# Editing a minibinder against a DNA repair endonuclease

The target is a bacterial very short patch repair endonuclease: MDTLTPQERSERMSRVKGRNTKPELVVRRLVTALGHRYRLHYGKVPGKPDLAFPGRRKAIFVHGCFWHRHPDPTCPLARLPKSRLDFWLPKLEANRERDLAKRAQLEALGWSVIEIWECELTRAPEQLTERIMDFLGPSQSAMKHLPPDRDEAPAAGP

The starting design is a 93-residue minibinder: ESELKKLYKELKKAFRKARKGGGGKKELKKIVKKILKELKNKNLDSAARALKKFAYPPIKNDDDDDDDDDAFERFFIYVLIIIVYLRRYLRRQ

Predicted complex (target, then binder):
């Protein structure tokens, strides 16, 4: 992999679209490595959680700190832009408001929800991993003797 | 549990060093192999097997470039899971 210039790196990050983001892919790999199956971008519940565990009513959202306005005042990735704030601020505030509303709707349906912030992957990866392990509980990695899945559609990552 | 605890501390130290400097994958692999062996010696075969199996099918091939950011990141995820697993196991003992 060639070394990226600062401008090339910035452009890659600016293409984050809210689906299949770099932080999301890392979390997916972590959850898979912990031995859990999940649904991706599950549209049958409010918020289309990035990872959903419908049989257990658990959902994981993976937020880019800039786009979702991470509320931690120490987060360096959530700084507001220095220019064009009249353009950016309404967009970012709408995202945060939508996130809060979707989480509330999901919790009202009896789902447990955690939100994972992009910066946690670099600042506190051990603590993040522990949060995910606690949230998901014991894995079904001993699935070697589970009843056969009948006619379920393939989960993401068959 | 003295040997497993020593290896756990070595793994944490090597992991943090590798994150700062970007190198050290070979040293991490060596420590991971010792940990997996120690888990088997303690009749924790299911834990050792789960860690080895889920950490990585691609780790078995030396065809992967160590400079590949994606492959290196996946290896770090595996080491991270081992660190947290061992921390929990050792605290329960």
């Amino acid at each position: 992999m060639d070394t990226l210039t600062p401008q090339e790196r910035s452009e890659r990050m600016s293409r984050v679209k809210g689906r299949n983001t770099k932080p999301e892919l890392v979390v997916r790999r972590l959850v898979t490595a912990l031995g859990h199956r999940y649904r991706l971008h599950y549209g049958k519940v409010p918020g289309k959680p990035d990872l959903a565990f419908p049989g257990r009513r658990k959902a994981i959202f993976v937020h880019g700190c800039f786009w979702h306005r991470h509320p931690d005042p120490t987060c360096p990735l959530a700084r507001l832009p220095k220019s064009r704030l009249d353009f950016w601020l309404p967009k970012l505030e709408a995202n945060r408001e939508r996130d809060l509303a979707k989480r509330a709707q999901l919790e009202a349906l009896g789902w447990s929800v955690i939100e994972i912030w992009e910066c946690e992957l670099t600042r506190a990866p051990e603590q993040l991993t522990e949060r995910i392990m606690d949230f998901l509980g014991p894995s079904q990695s001993a699935m070697k003797h589970l009843p056969p899945d009948r006619d379920e559609a393939p989960a993401a990552g068959p | 549990e003295s040997e497993l605890k020593k290896l756990y501390k070595e793994l944490k130290k090597a992991f943090r060093k590798a994150r700062k400097g970007g190198g050290g994958k070979k040293e991490l692999k060596k420590i991971v192999k010792k940990i997996l062996k120690e888990l088997k010696n303690k009749n924790l075969d299911s834990a050792a097997r789960a860690l080895k199996k889920f950490a990585y099918p691609p780790i078995k091939n030396d065809d992967d470039d160590d400079d590949d950011d994606d492959a290196f990141e996946r290896f770090f995820i595996y080491v991270l899971i081992i660190i947290v697993y061992l921390r929990r196991y050792l605290r329960r003992q």

The binder lays its fourth helix across a hydrophobic target patch that includes Val26, Leu30, Ala33, Leu34, Pro125 and Met133. The target's Lys22 and Arg29 bring positive charge to one end, and its Glu126, Glu130 and Asp134 bring negative charge to the other. Every structure and outcome here comes from computation, and none has been checked in the lab.

Each step edits the running best, initially the starting design.

## Step 1: F54E, D70Q, R74N

Binder Phe54, in helix 3, rests on target Ala33 and Gly35. Loop residue Asp70 forms a salt bridge with target Arg29, which helix 4's Arg74 also touches.

It seems from the prediction that this variant binds about as strongly as the running best, so it is set aside. The binder repositions, Gln70 hydrogen-bonds to Arg29, and Glu54 and Asn74 only graze the target. Relief from like-charge repulsion may offset the lost contacts.

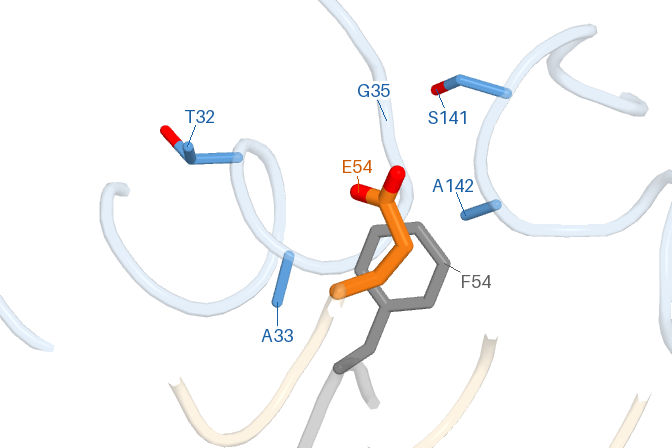
F54E near target Thr32, Ala33 and Gly35, with the old side chain gray, the new one orange and target residues blue. These views use one predicted model apiece and draw its polar contacts as dashes; the text goes by what most predictions agree on, which may be fewer bonds.

## Step 2: D69L, R74Q

Binder Asp69, in the loop before helix 4, has no lasting target contact. Arg74 sits against the similarly charged target Arg29.

Bottom line: improved predicted binding, and both edits carry forward. The binder resettles with Leu69 against target Lys22, Leu25, Val26 and Arg29. Gln74 hydrogen-bonds to Arg29, though binder Asp70 loses its salt bridge. Added hydrophobic contact and reduced repulsion could both contribute.

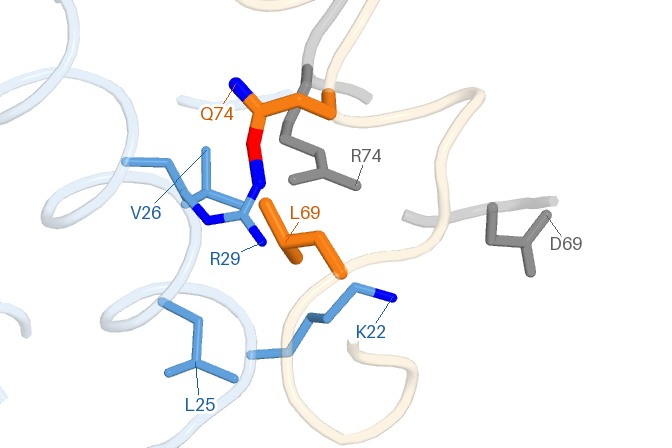
D69L and R74Q near target Lys22, Leu25, Val26 and Arg29, with the old binder overlaid on the new pose.

## Step 3: Y56R, Y78R, I81V

Binder loop residue Tyr56 makes no regular contact. In helix 4, Tyr78 touches target Ala33, and Ile81 touches Leu30 and Leu34.

The computed effect on binding is an improvement, making this the running best. Arg56 stays free, Arg78 skims Ala33 and Val81 keeps Leu34. As the binder shifts, its Pro58 reaches target Thr32 and its Arg19 hydrogen-bonds to Thr122's backbone. The gain may lie in this new seating.

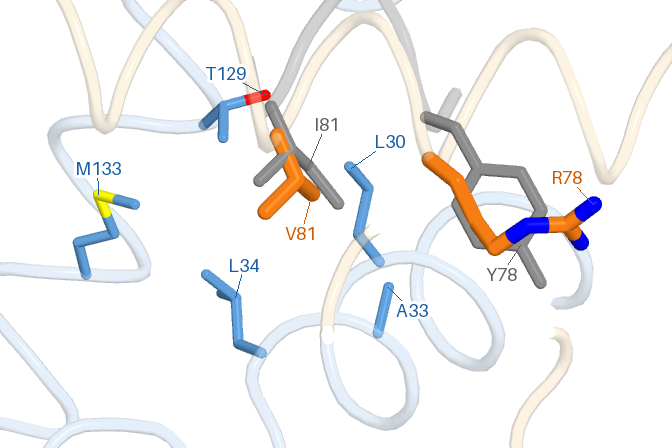
I81V and Y78R near target Leu30, Ala33 and Leu34.

## Step 4: I77V, L80M

In binder helix 4, Ile77 touches target Val26, Arg29 and Leu30, while Leu80 touches Pro125 and Glu126.

The variant is predicted to associate less readily than the running best and is dropped. Val77 loses Val26, and Met80 trades Glu126 for Leu30. Flexible methionine may make up poorly for a shortened neighbor.

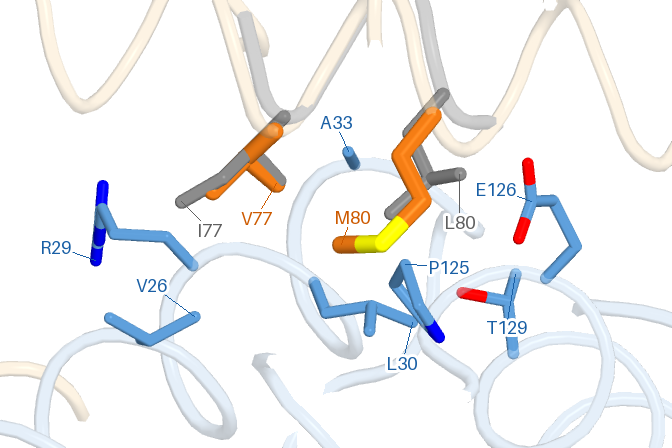
L80M and I77V near target Val26, Leu30, Pro125 and Glu126.

## Step 5: I77V, L80M, V81I

The same pair returns with an edit to binder Val81, which touches target Leu34.

Under these edits, the modelled interface becomes weaker. Ile81 reaches Leu30, Ala33 and Leu34, but Met80 holds only Pro125, and binder Arg87 loses its salt bridge to target Glu126. Extra contact at 81 does not rescue the pair.

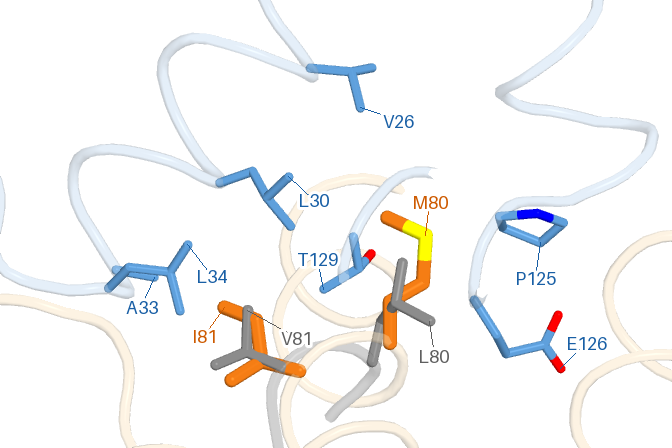
V81I and L80M near target Leu30, Ala33, Leu34 and Pro125.

## Step 6: S46N, K60E, R88H

Binder Ser46 (helix 3) and Lys60 (loop) have no stable contacts. Helix 4's Arg88 touches target Met133 and forms salt bridges with Glu130 and Asp134.

For this variant, predicted binding is lower. Asn46 brushes target His145, and Glu60 stays free. His88 keeps Met133 and hydrogen-bonds to Glu130, but this shorter, mostly neutral residue forms neither salt bridge, a plausible cost.

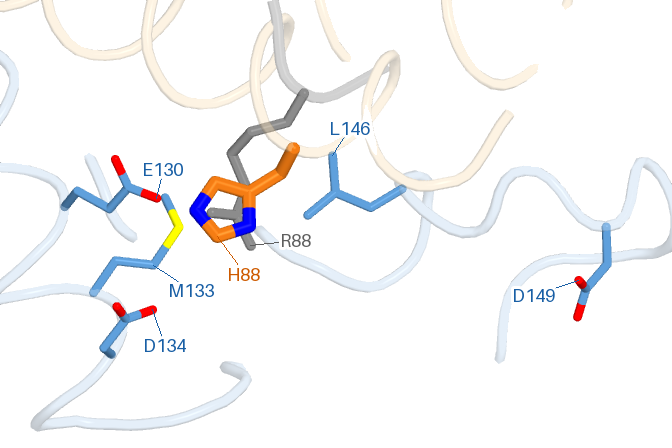
R88H near target Glu130, Met133 and Asp134.

## Step 7: V81Y, R91I

Binder Val81 meets target Leu34, and Arg91, late in helix 4, pairs with Glu130.

It seems the variant binds far less strongly than the running best in the model. Tyr81 touches Ala33 and Leu34, Ile91 loses contact, and the binder moves. The ring may be too bulky here, though the lost salt bridge could matter as much.

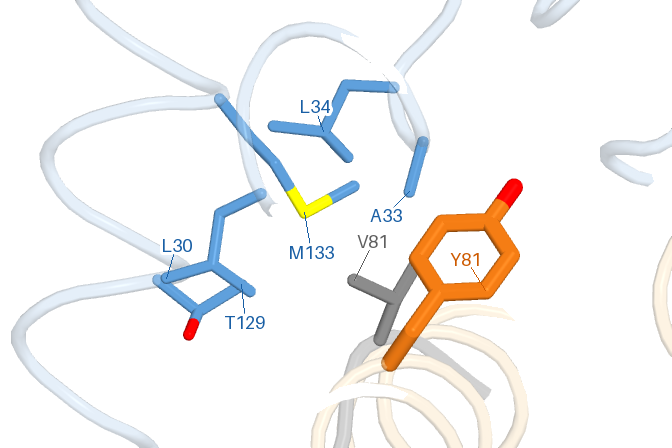
V81Y near target Leu30, Ala33 and Leu34.

## Step 8: N61R, Y85F, R88Y

Binder loop residue Asn61 holds nothing consistently. In helix 4, Tyr85 grazes target Met133, and Arg88 bridges Glu130 and Asp134.

Bottom line: much poorer predicted binding. Arg61 finds no partner, and Phe85 meets target Leu146. Tyr88 touches Glu130 and Met133 and hydrogen-bonds to Asp134. As with histidine, a hydrogen bond appears to be a poor substitute for positive charge.

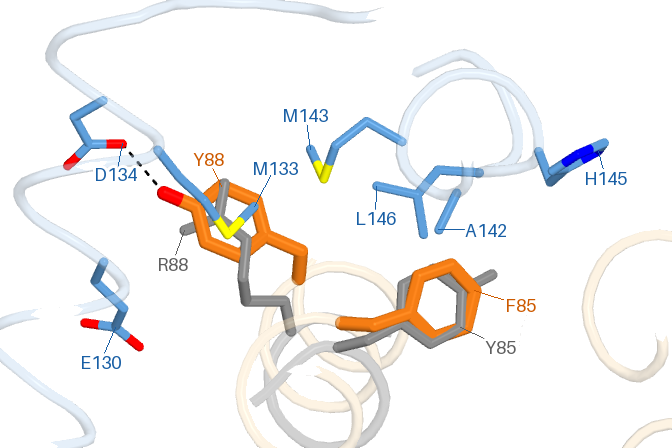
R88Y and Y85F near target Glu130, Met133, Asp134 and Leu146.

## Step 9: R19A, V84Y

Binder Arg19, in helix 1, hydrogen-bonds to target Thr122's backbone. Helix 4's Val84 nestles among Glu126, Thr129, Glu130 and Met133.

The expected effect on binding is a reduction. Ala19 loses the hydrogen bond, Tyr84 loses Glu126, and the displaced binder gives up Arg91's salt bridge. Position 84 may suit a compact side chain.

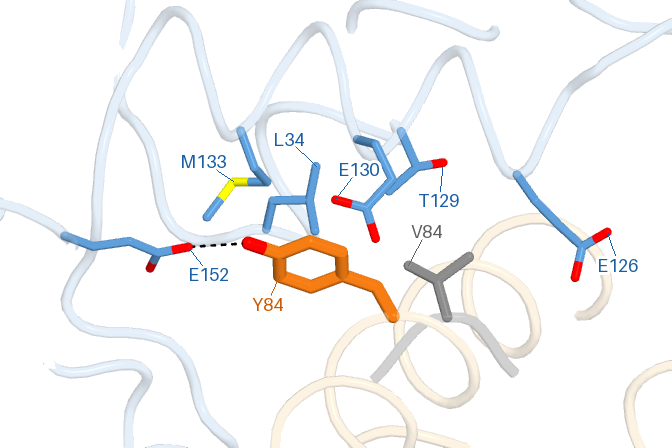
V84Y near target Glu126, Thr129, Glu130 and Met133.

## Step 10: K60R, I77A, L80F

Binder Lys60 has no regular partner. Ile77 touches target Val26, Arg29 and Leu30, and Leu80 touches Pro125 and Glu126.

This variant is predicted to associate more readily and becomes the running best. Arg60 stays free, Ala77 keeps only Arg29, and Phe80 retains both of leucine's partners. The binder moves, losing Arg19's hydrogen bond but bringing its Asn61 to target Tyr38 and its Asp62 to Arg37. Small alanine beside a large ring may allow a seating that engages the loop.

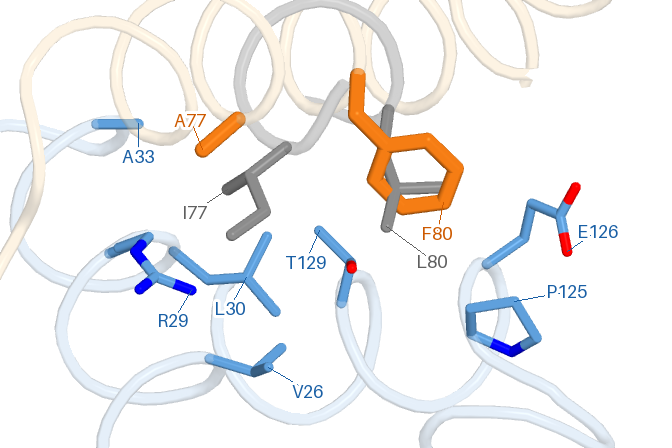
L80F and I77A near target Arg29, Leu30, Pro125 and Glu126.

## Step 11: I59Y, E73I

Binder loop residue Ile59 touches target Lys144. Glu73, in helix 4, lies against Arg29.

Under these edits, the predicted interface becomes far weaker. The model cannot place the binder reliably, so there are no new contacts to interpret. Removing an acid beside the target's arginine may contribute.

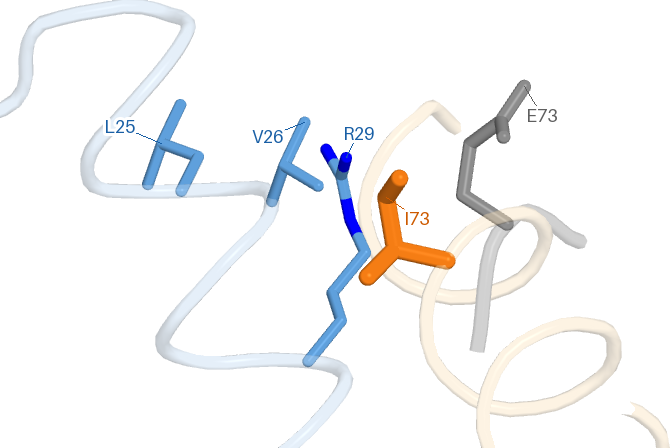
E73I near target Leu25, Val26 and Arg29, with the variant overlaid on the earlier pose.

## Step 12: I59Y, A77V, V81I

Binder Ile59 touches target Lys144, Ala77 touches Arg29, and Val81 touches Ala33 and Leu34.

For this variant, computed binding is much lower, again without a trustworthy placement. Larger side chains at 77 and 81 might crowd the interface now that Phe80 is present, but I59Y is also a suspect.

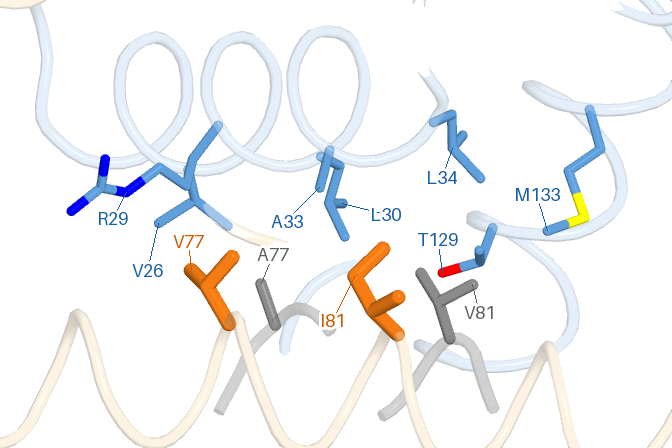
V81I and A77V near target Arg29, Leu30, Ala33 and Leu34.

## Step 13: K52V, I59Y

Binder Lys52, in helix 3, has no lasting contact, while Ile59 meets target Lys144.

It seems from the model that the variant binds less strongly than the running best. Neither new residue holds the target. The binder shifts, parting its Pro58 from target Thr32 and its Asn61 from Tyr38. Tyrosine may unsettle the loop.

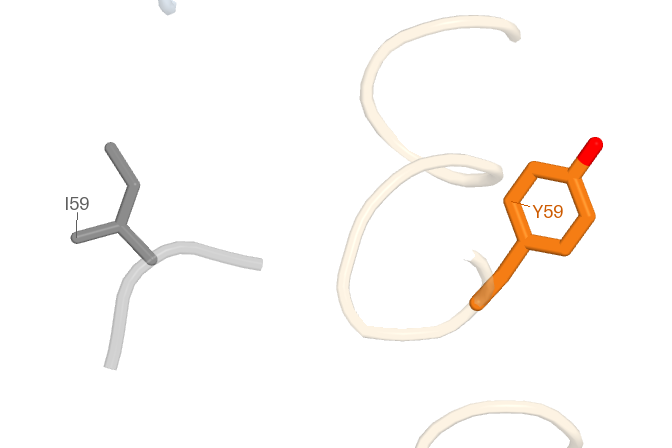
I59Y with the old binder overlaid on the new pose and no target residue close enough to draw.

## Step 14: K52V, I59Y, V81I

That pair is now joined by an edit to binder Val81, which touches target Ala33 and Leu34.

Bottom line: poorer predicted binding. The same loop contacts vanish, and Ile81 touches only Leu34. Since this variant still docks, step 12's larger loss may owe something to A77V.

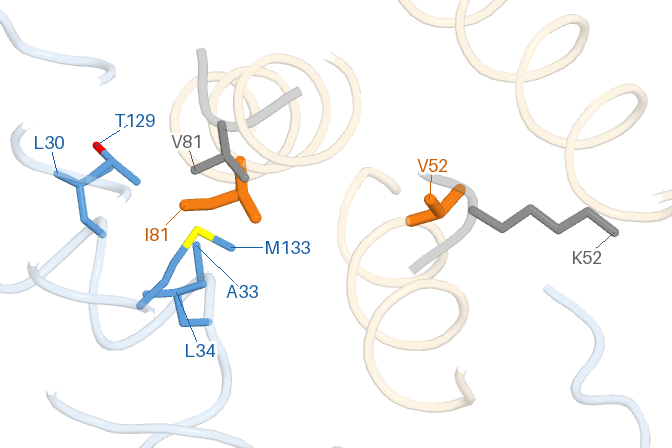
V81I and K52V, with target Leu30, Ala33 and Leu34 drawn.

## Step 15: R60Y, E73I

Binder Arg60 has no consistent target contact, and Glu73 rests on target Arg29.

The predicted effect on binding is a large reduction, with no dependable docking. Both variants containing E73I behave this way, which suggests the glutamate matters, although it is never edited alone.

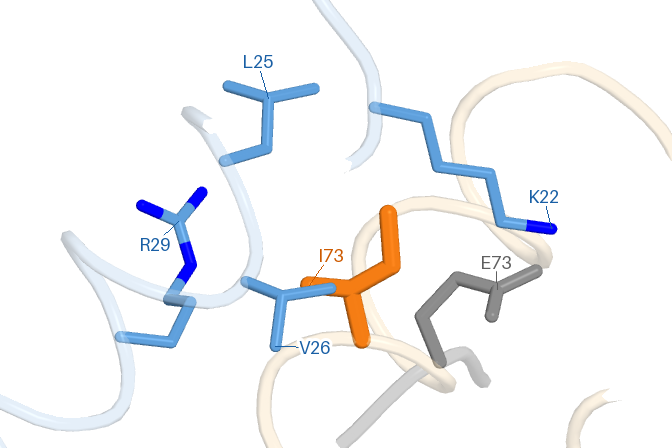
E73I near target Lys22, Leu25, Val26 and Arg29.

## Step 16: D63W, D64Y, L69F

In the binder loop, Asp63 touches target Arg39 and hydrogen-bonds to Leu40's backbone. Asp64 pairs with Arg28 and hydrogen-bonds to Tyr38. Leu69 lies against Arg28, Arg29 and Thr32.

The variant is expected to associate about as readily as the running best, which stays. Trp63 meets Arg37 and Tyr38, Tyr64 meets Tyr38 and Leu40, and Phe69 disengages. Aromatic contact may compensate for the lost polar bonds.

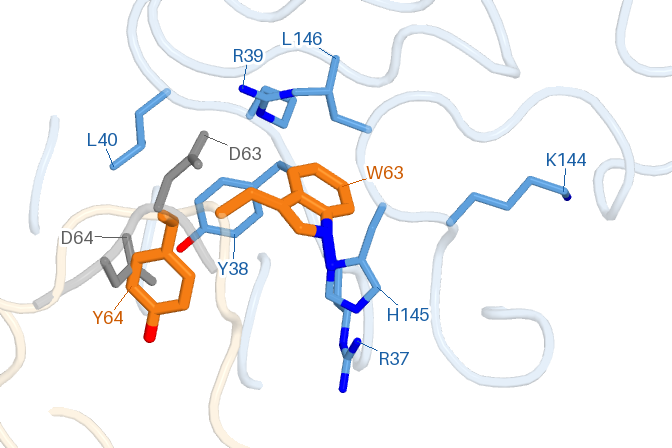
D63W and D64Y near target Arg37, Tyr38, Arg39 and Leu40.

## What this target wants

The overall best comes from step 10, carries the edits of steps 2, 3 and 10, and is predicted to bind far better than the start: ESELKKLYKELKKAFRKARKGGGGKKELKKIVKKILKELKNKNLDSAARALKKFARPPIRNDDDDDDDLDAFEQFFARVFVIIVYLRRYLRRQ

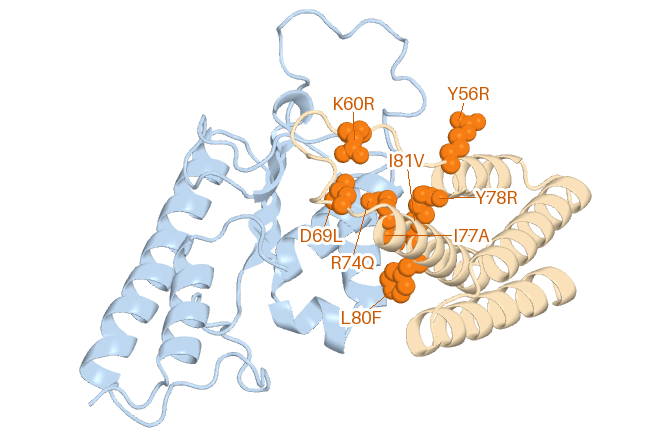
The final complex, with the target pale blue, the binder pale orange and side chains that differ from the start as orange spheres.

Edits came in groups, so individual preferences are inferences. On binder helix 4, the predictions favor small Ala77 beside aromatic Phe80, with compact Val81 and Val84 over the hydrophobic patch. They favor positive Arg87, Arg88 and Arg91 facing target Glu130 and Asp134, and acidic Glu73 with neutral, polar Gln74 beside target Arg29.

In the binder loop, they favor Ile59 against target Lys144, Leu69 near Thr32, and polar or acidic residues at 61 to 64 along Arg28 and Arg37 to Leu40, although aromatics at 63 and 64 appear tolerated. They weigh against tyrosine at 59, 81 or 84, valine at 77, methionine at 80, and removing the charge at 73, 88 or 91.